# Nanobody edits at the surface of a PilZ domain

The target is a PilZ domain-containing protein from Candidatus Omnitrophota. Its binding site combines a largely hydrophobic strand surface with neighbouring loops and several arginines. The binder is a 125-residue nanobody.

Target sequence: MSQKVERRKYPRIRDENISIKLSGDGFDTITQSLDVSASGIYCKVDRPIPVMSRVQLVLSLPGKPNASHPITMNIDGVVVREHPVKKDGRVQYYDVAIFFNMLMPKERKSLIQYINSRVE

Starting nanobody: QVQLVESGGGSVQAGGSLRLSCAASGSISSIDLMGWFRQAPGKEREGVAALDTGSGTTYYANSVKGRFTVSLDNAKNTVYLQMNSLKPEDTALYYCAAFDFYYDSDGREVIVSYWGQGTQVTVSA

In silico complex, binder last:
């Protein structure tokens, strides 16, 4: 088994405190992230969202303790992985990976700053 | 590093066909999904078609189902997009993309993506 070569472009964190509103054709759902970076997000959803589906994300980043304002941002994403998770033959949820197709420069900067503050 | 080079774009009248090619080179063994995105003037980039490199499963945007076919030649490390029954609304800059769901010991990147420079497709009425 060959060792992996470092290929990361953006730092990533596991942060289950980020709230996500996902919107697409005919659906609207709220979930939490599992893994987040400036390139994409991994999360659980309660319905199938096929690979190559376009989604709109509203991320709500929690503030520090005593902070008065959470940070929200709007992201255009594309589902690039969808995996049903089953228990007793019934789908419980879907694990999805969402690539951030367009992230505005201000939002990208804010997200990178948030992630970097949590890596420490 | 993964490099992607697209070719096959051009101009065609509505109803015509084109085949796009995307040659992949470099550290390609870790690529999990390969496919095509497009960006029309004044619009945001959108997914068109993709192929899971392990299973061979293909995925299509609804606007292209039945008209476009994505395929992979493993021997040449080349992904194709066969575009039939082309419409003026298919006019766009077409990008090849490759995605690696990279996992290392600290799990710091969700998705590693690689992109070509794009090839123009123009469909006249």
């Amino acid at each position: 088994m060959s060792q992996k070569v470092e290929r990361r472009k953006y730092p990533r964190i596991r942060d289950e405190n980020i709230s996500i509103k996902l919107s697409g054709d005919g659906f609207d759902t709220i979930t939490q992230s599992l893994d987040v970076s400036a390139s994409g997000i991994y999360c659980k959803v309660d319905r199938p969202i096929p690979v190559m589906s376009r989604v709109q994300l509203v991320l709500s980043l929690p503030g520090k303790p005593n902070a008065s304002h959470p940070i929200t941002m709007n992201i255009d994403g594309v589902v690039v992985r969808e995996h049903p998770v089953k228990k007793d033959g019934r789908v419980q949820y879907y694990d999805v990976a969402i690539f951030f197709n367009m992230l505005m420069p201000k939002e990208r900067k804010s997200l990178i700053q948030y992630i970097n503050s949590r890596v420490e | 590093q993964v490099q992607l080079v697209e070719s096959g774009g051009g101009s065609v009248q509505a109803g015509g066909s084109l085949r796009l090619s995307c040659a992949a080179s470099g550290s390609i063994s870790s690529i999990d999904l390969m496919g095509w995105f497009r960006q029309a003037p004044g619009k945001e980039r959108e997914g068109v078609a993709a192929l899971d490199t392990g299973s061979g499963t293909t995925y299509y945007a609804n606007s292209v189902k039945g008209r476009f076919t994505v395929s992979l030649d493993n021997a040449k490390n080349t992904v194709y997009l066969q575009m039939n029954s082309l419409k003026p609304e298919d006019t766009a800059l077409y990008y090849c993309a490759a995605f690696d769901f990279y996992y290392d010991s600290d799990g710091r990147e969700v998705i590693v993506s690689y992109w070509g420079q794009g090839t123009q497709v123009t469909v006249s009425a």

Numbering is sequential along each chain and follows no antibody scheme. All structures and outcomes here are model predictions, untested by experiment. Every edit is in the nanobody, and each trial is compared with the running best.

## CDR3 between the strands and the arginines

Trial 1 combines F99P and Y102V in CDR3. The binder's Phe99 packs against target Val80 and the target's own Phe99, while Tyr102 touches target Lys4 and Arg7 and hydrogen-bonds to the Val5 backbone. The pair is predicted to impair binding severely and is dropped. The variant has no reliable placement on the target. Losing both rings, or constraining the backbone with proline, could be responsible.

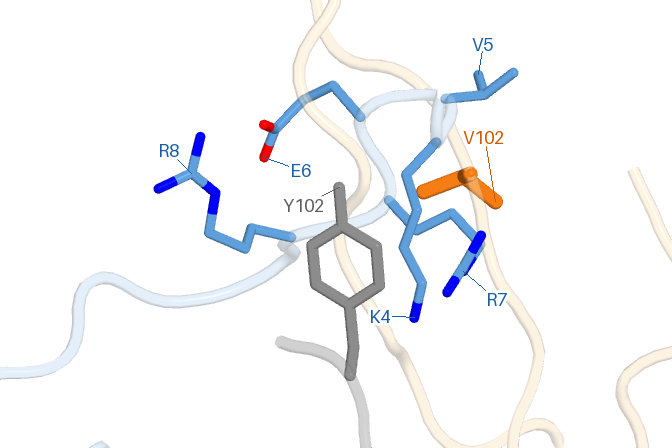
Y102V laid onto the earlier pose near target Lys4, Val5 and Arg7, with the old side chain gray, the new one orange and target residues blue. Dashes in these pictures mark polar contacts in a single prediction; the text counts only contacts that most of the models share.

Trial 2 pairs Y103D with V110D. Tyr103 hydrogen-bonds to target Arg81, and Val110 rests against target Arg12. The variant scores above the starting design and becomes the running best. Asp103 has no persistent partner, but Asp110 lies against target Arg8 and Arg12, hydrogen-bonds to Ser37 and makes a backbone hydrogen bond with Tyr42. A carboxylate plausibly suits this polar, positive patch, although the trial does not separate the edits.

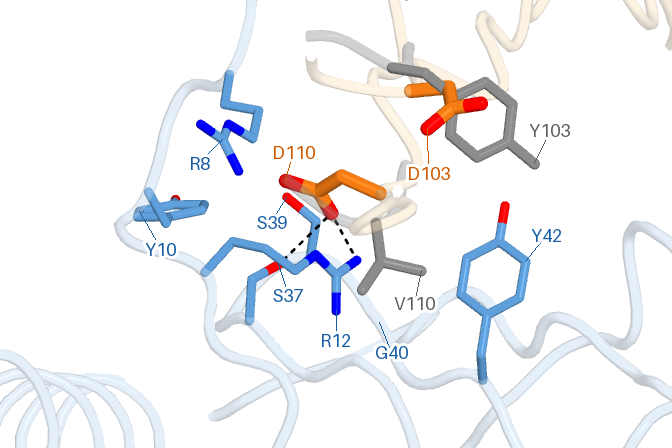
V110D and Y103D, shown with target Arg8, Arg12, Ser37 and Tyr42.

In trial 3, F99L replaces the ring lying on target Val80 and Phe99. This edit is expected to hurt and is not kept. Leucine reaches only Val80, and binder Ile111 loses a contact with target Ile98. Hydrophobicity alone seems insufficient where an aromatic ring can span the patch.

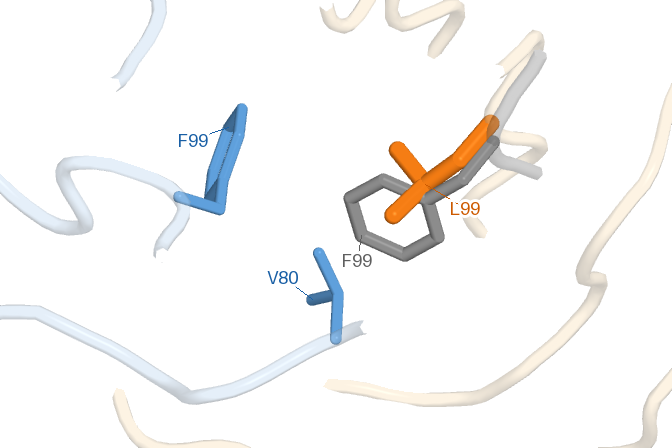
F99L beside target Val80 and Phe99.

Trial 4 tests D110N, altering the aspartate that meets target Arg8, Arg12, Ser37 and Tyr42. Binding is predicted to be impaired, so Asp110 stays. Of those partners, asparagine retains only Arg12. Because the two side chains are nearly the same size, the comparison suggests that the carboxylate itself matters.

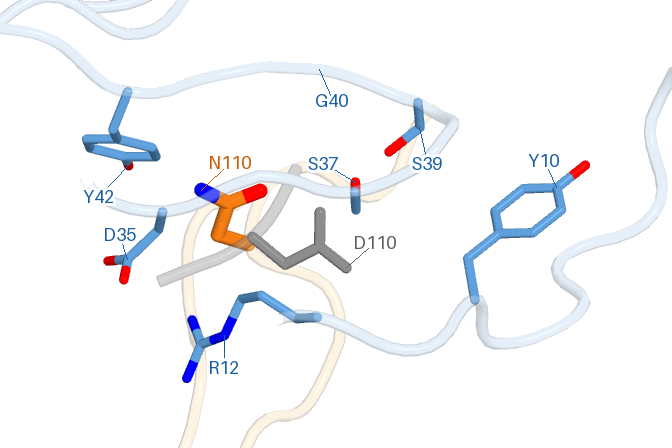
D110N among target Arg12, Ser37 and Tyr42.

## CDR1, CDR2 and CDR3 around the hydrophobic surface

Trial 5 brings together Y59R, F99L and F101R. Tyr59 in CDR2 sits on target Val51, binder Phe99 covers target Val80 and Phe99, and Phe101 packs against target Val80 and Arg81. The combination scores far below the running best and is discarded. Arg59 still meets Val51, but Leu99 misses the target's Phe99, and Arg101 only grazes Arg81. The pose shifts, breaking side-chain hydrogen bonds between framework Arg45 and target Asn101. Lost aromatic packing and added positive charge near Arg81 may both contribute.

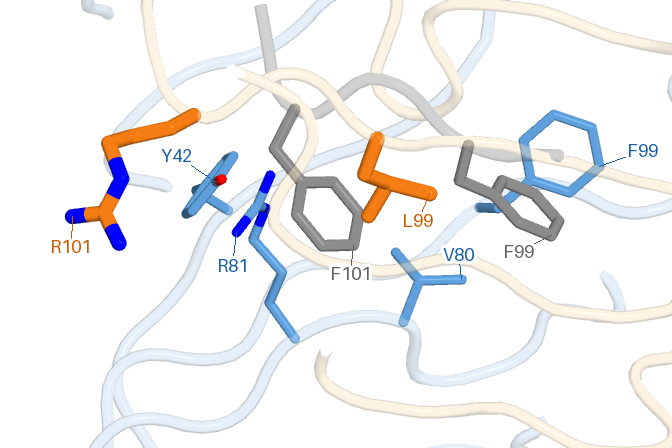
F99L and F101R near target Val80, Arg81 and Phe99.

Y59F and D110V make up trial 6. Tyr59 contacts target Val51, and Asp110 is hydrogen-bonded to target Ser37 and Tyr42 beside the arginines. Together the edits are expected to hurt, and neither is retained. Phe59 preserves the Val51 contact. Val110 settles against target Asp35, Val36, Ser37, Gly40 and Tyr42, away from the arginines, while binder Asp104 loses its salt bridge to target Arg8. Removing the carboxylate is the likelier cause, given trial 4.

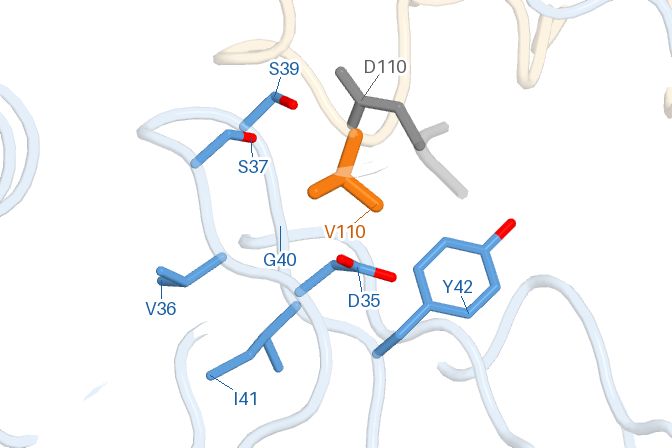
D110V with target Asp35, Val36, Ser37, Gly40 and Tyr42.

Trial 7 combines S30D in CDR1, where serine only brushes target Arg7, with Y59M, where tyrosine lies on target Val51. The variant scores below the running best and is set aside. Asp30 gains a salt bridge with Arg7, and Met59 still touches Val51, so the contacts do not explain the result.

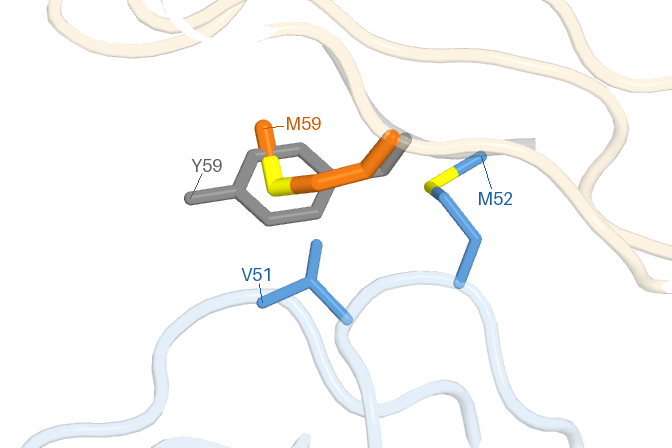
Y59M next to target Val51 and Met52.

Trial 8 makes the single edit S113P in CDR3, where serine touches target Phe99. Predicted binding is essentially unchanged, and the running best keeps its serine. Proline makes the same contact, suggesting that the serine hydroxyl is dispensable.

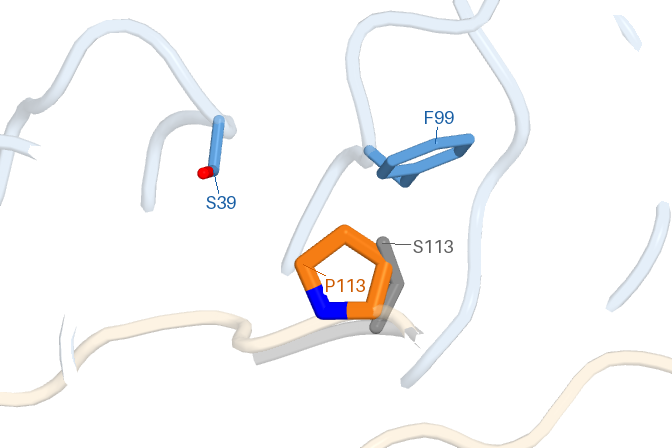
S113P near target Ser39 and Phe99.

In trial 9, L33Y changes the CDR1 leucine that spans target Val51 and Val80. The edit is predicted to impair binding greatly and is rejected. Tyrosine keeps Val51 but loses Val80. The branched shape of leucine probably fits between these valines better than a long, flat ring.

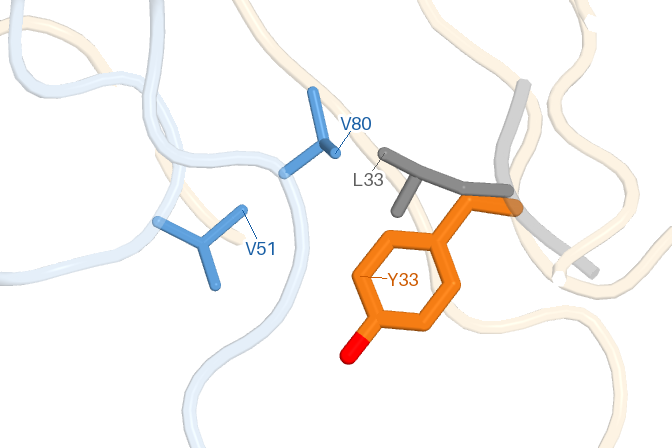
L33Y beside target Val51 and Val80.

Trial 10 introduces L33M, D106E and I111Q. Leu33 contacts target Val51 and Val80, Asp106 has no lasting partner, and Ile111 nestles among target Tyr42, Val80, Ala97, Ile98 and Phe99. This variant falls far below the running best in score, and its edits are dropped. Met33 holds only Val80, and Glu106 remains unpaired. Gln111 touches Val80 and hydrogen-bonds to the Ile98 backbone but gives up the other packing, while binder Asp110 loses its hydrogen bonds to the target. A polar amide in this hydrophobic hollow is a plausible cause, though the altered fit at position 33 may share responsibility.

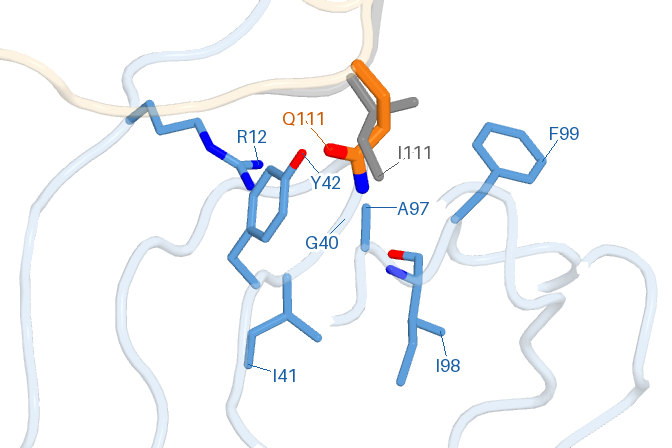
I111Q among target Tyr42, Ala97, Ile98 and Phe99.

## CDR3 along the strand edge and N-terminal loop

Trial 11 combines G54A, E109R and S113P. Gly54 in CDR2 makes no consistent contact, and Ser113 touches target Phe99. Glu109 packs on target Tyr42 and makes backbone hydrogen bonds with Arg12 and Asp35, but its charge lies close to that aspartate. The set is predicted to improve binding, and all three edits enter the running best. Arg109 forms salt bridges with target Asp35 and Asp95, despite lying near Arg14 and Arg81, and binder Asp103 now pairs with Arg81. Ala54 stays out of contact, and Pro113 stays on target Phe99. Turning repulsion into attraction at position 109 is the likeliest explanation, although that edit is never tested alone.

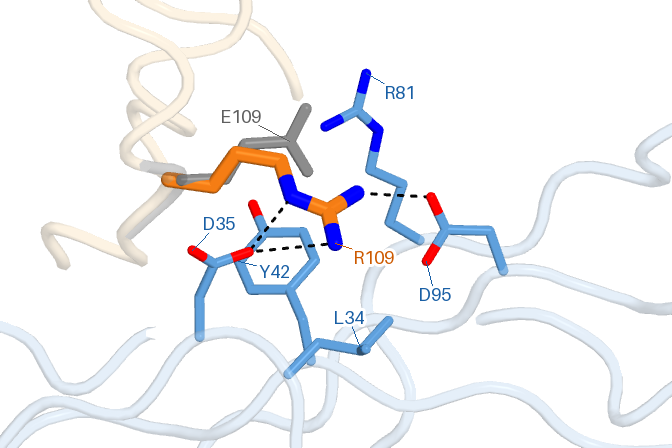
E109R with target Asp35, Tyr42, Arg81 and Asp95.

Trial 12 applies F99E and D110F. The binder's Phe99 covers target Val80 and Phe99, and Asp110 hydrogen-bonds to target Ser37 and Tyr42. These edits are expected to hurt badly and are not adopted. No dependable bound arrangement emerges. The pair puts a charge on the hydrophobic patch and a bulky ring in the polar site, either of which could disrupt docking.

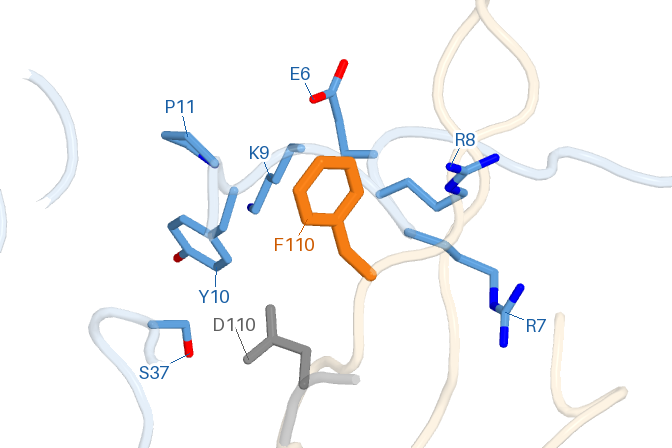
D110F laid onto the earlier pose near target Arg8, Tyr10 and Ser37.

Trial 13 enlarges two side chains through I111W and P113Y. Ile111 occupies the hollow lined by target Gly40, Tyr42, Val80, Ala97, Ile98 and Phe99, and Pro113 also touches that phenylalanine. The pair scores below the running best, which stays in place. Trp111 keeps the old contacts and adds target Arg12 and Ser39, while Tyr113 extends to Lys9 and Ser39. However, binder Asp110 loses its hydrogen bond to target Ser37, even as it gains a salt bridge with Arg12. The large rings may crowd the loop, offsetting their wider reach.

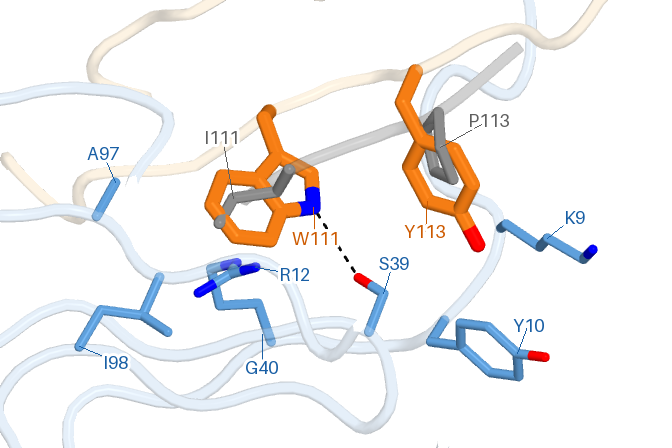
I111W and P113Y with target Lys9, Arg12, Ser39, Ala97 and Ile98.

Trial 14 consists of S30A, Y102N and P113V. Ser30 grazes target Arg7, Tyr102 lies against target Arg7 and Arg8, and Pro113 meets target Phe99. The variant scores about level with the running best and is not carried forward. Ala30 and Val113 keep their predecessors' contacts, while Asn102 hydrogen-bonds to Arg7. The ring at position 102 appears replaceable, unless the edits offset one another.

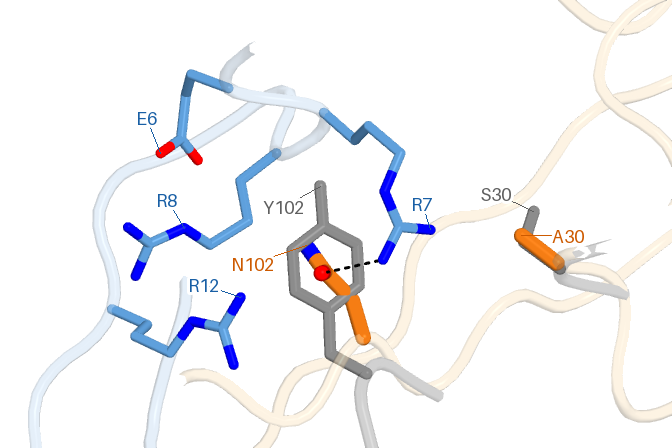
Y102N and S30A near target Arg7, Arg8 and Arg12.

Trial 15 tests Y102D alone, replacing the tyrosine that rests on target Arg7 and Arg8. The edit is expected to help and joins the running best. Asp102 forms salt bridges with target Arg8 and Arg12 and a backbone hydrogen bond with Arg12. Binder Asp100 loses its salt bridge to target Arg7, but direct charge pairing at position 102 probably outweighs this.

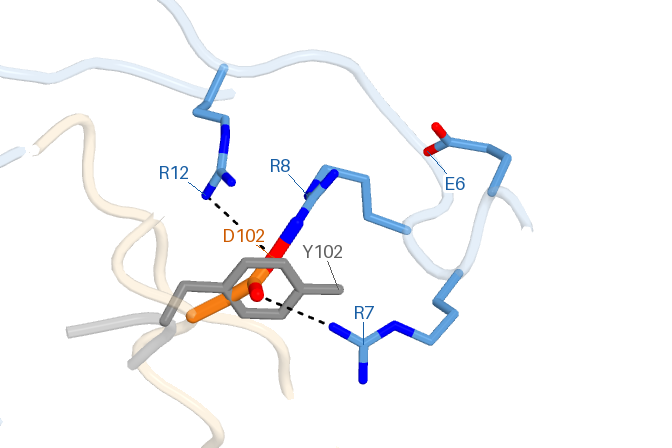
Y102D with target Arg7, Arg8 and Arg12.

## The complete interface

The best design overall comes from trial 15 and carries G54A, Y102D, Y103D, E109R, V110D and S113P. It scores far above the starting nanobody, and its interface is predicted with confidence.

Final nanobody: QVQLVESGGGSVQAGGSLRLSCAASGSISSIDLMGWFRQAPGKEREGVAALDTASGTTYYANSVKGRFTVSLDNAKNTVYLQMNSLKPEDTALYYCAAFDFDDDSDGRRDIVPYWGQGTQVTVSA

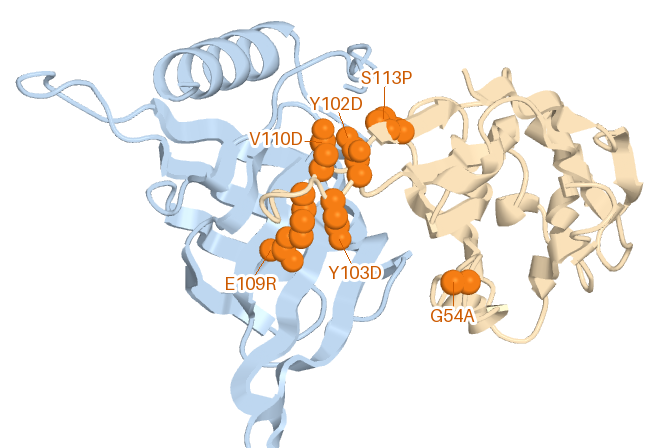
The final complex, with the target pale blue, the binder pale orange and side chains that differ from the start as orange spheres.

The predictions favor close-fitting hydrophobic residues on the target's nonpolar surface: Leu33 across target Val51 and Val80, an aromatic Phe99 over target Val80 and Phe99, and Ile111 in the hollow beside target Ala97 and Ile98. Binder Phe101 and Tyr59 extend this packing, though neither is tested alone, and position 113 appears to accept serine, proline or valine. The unedited framework also takes part, with Phe37 on target Met52 and Val78, Trp115 on target Phe99, Glu44 paired with target Arg54, and Arg45 bonded to target Asn101.

Around this core, the predictions favor charges matched to their immediate neighbours. The clearest cases are Asp102 facing target Arg8 and Arg12, and Asp110 beside target Arg12 and Ser37. Combined edits also support Arg109 at target Asp35 and Asp95, and Asp103 at target Arg81. They argue against neutralizing position 110, removing the ring at 99, placing tyrosine at 33, and probably making 111 polar or much bulkier. An added salt bridge or a broader contact surface does not by itself ensure better predicted binding.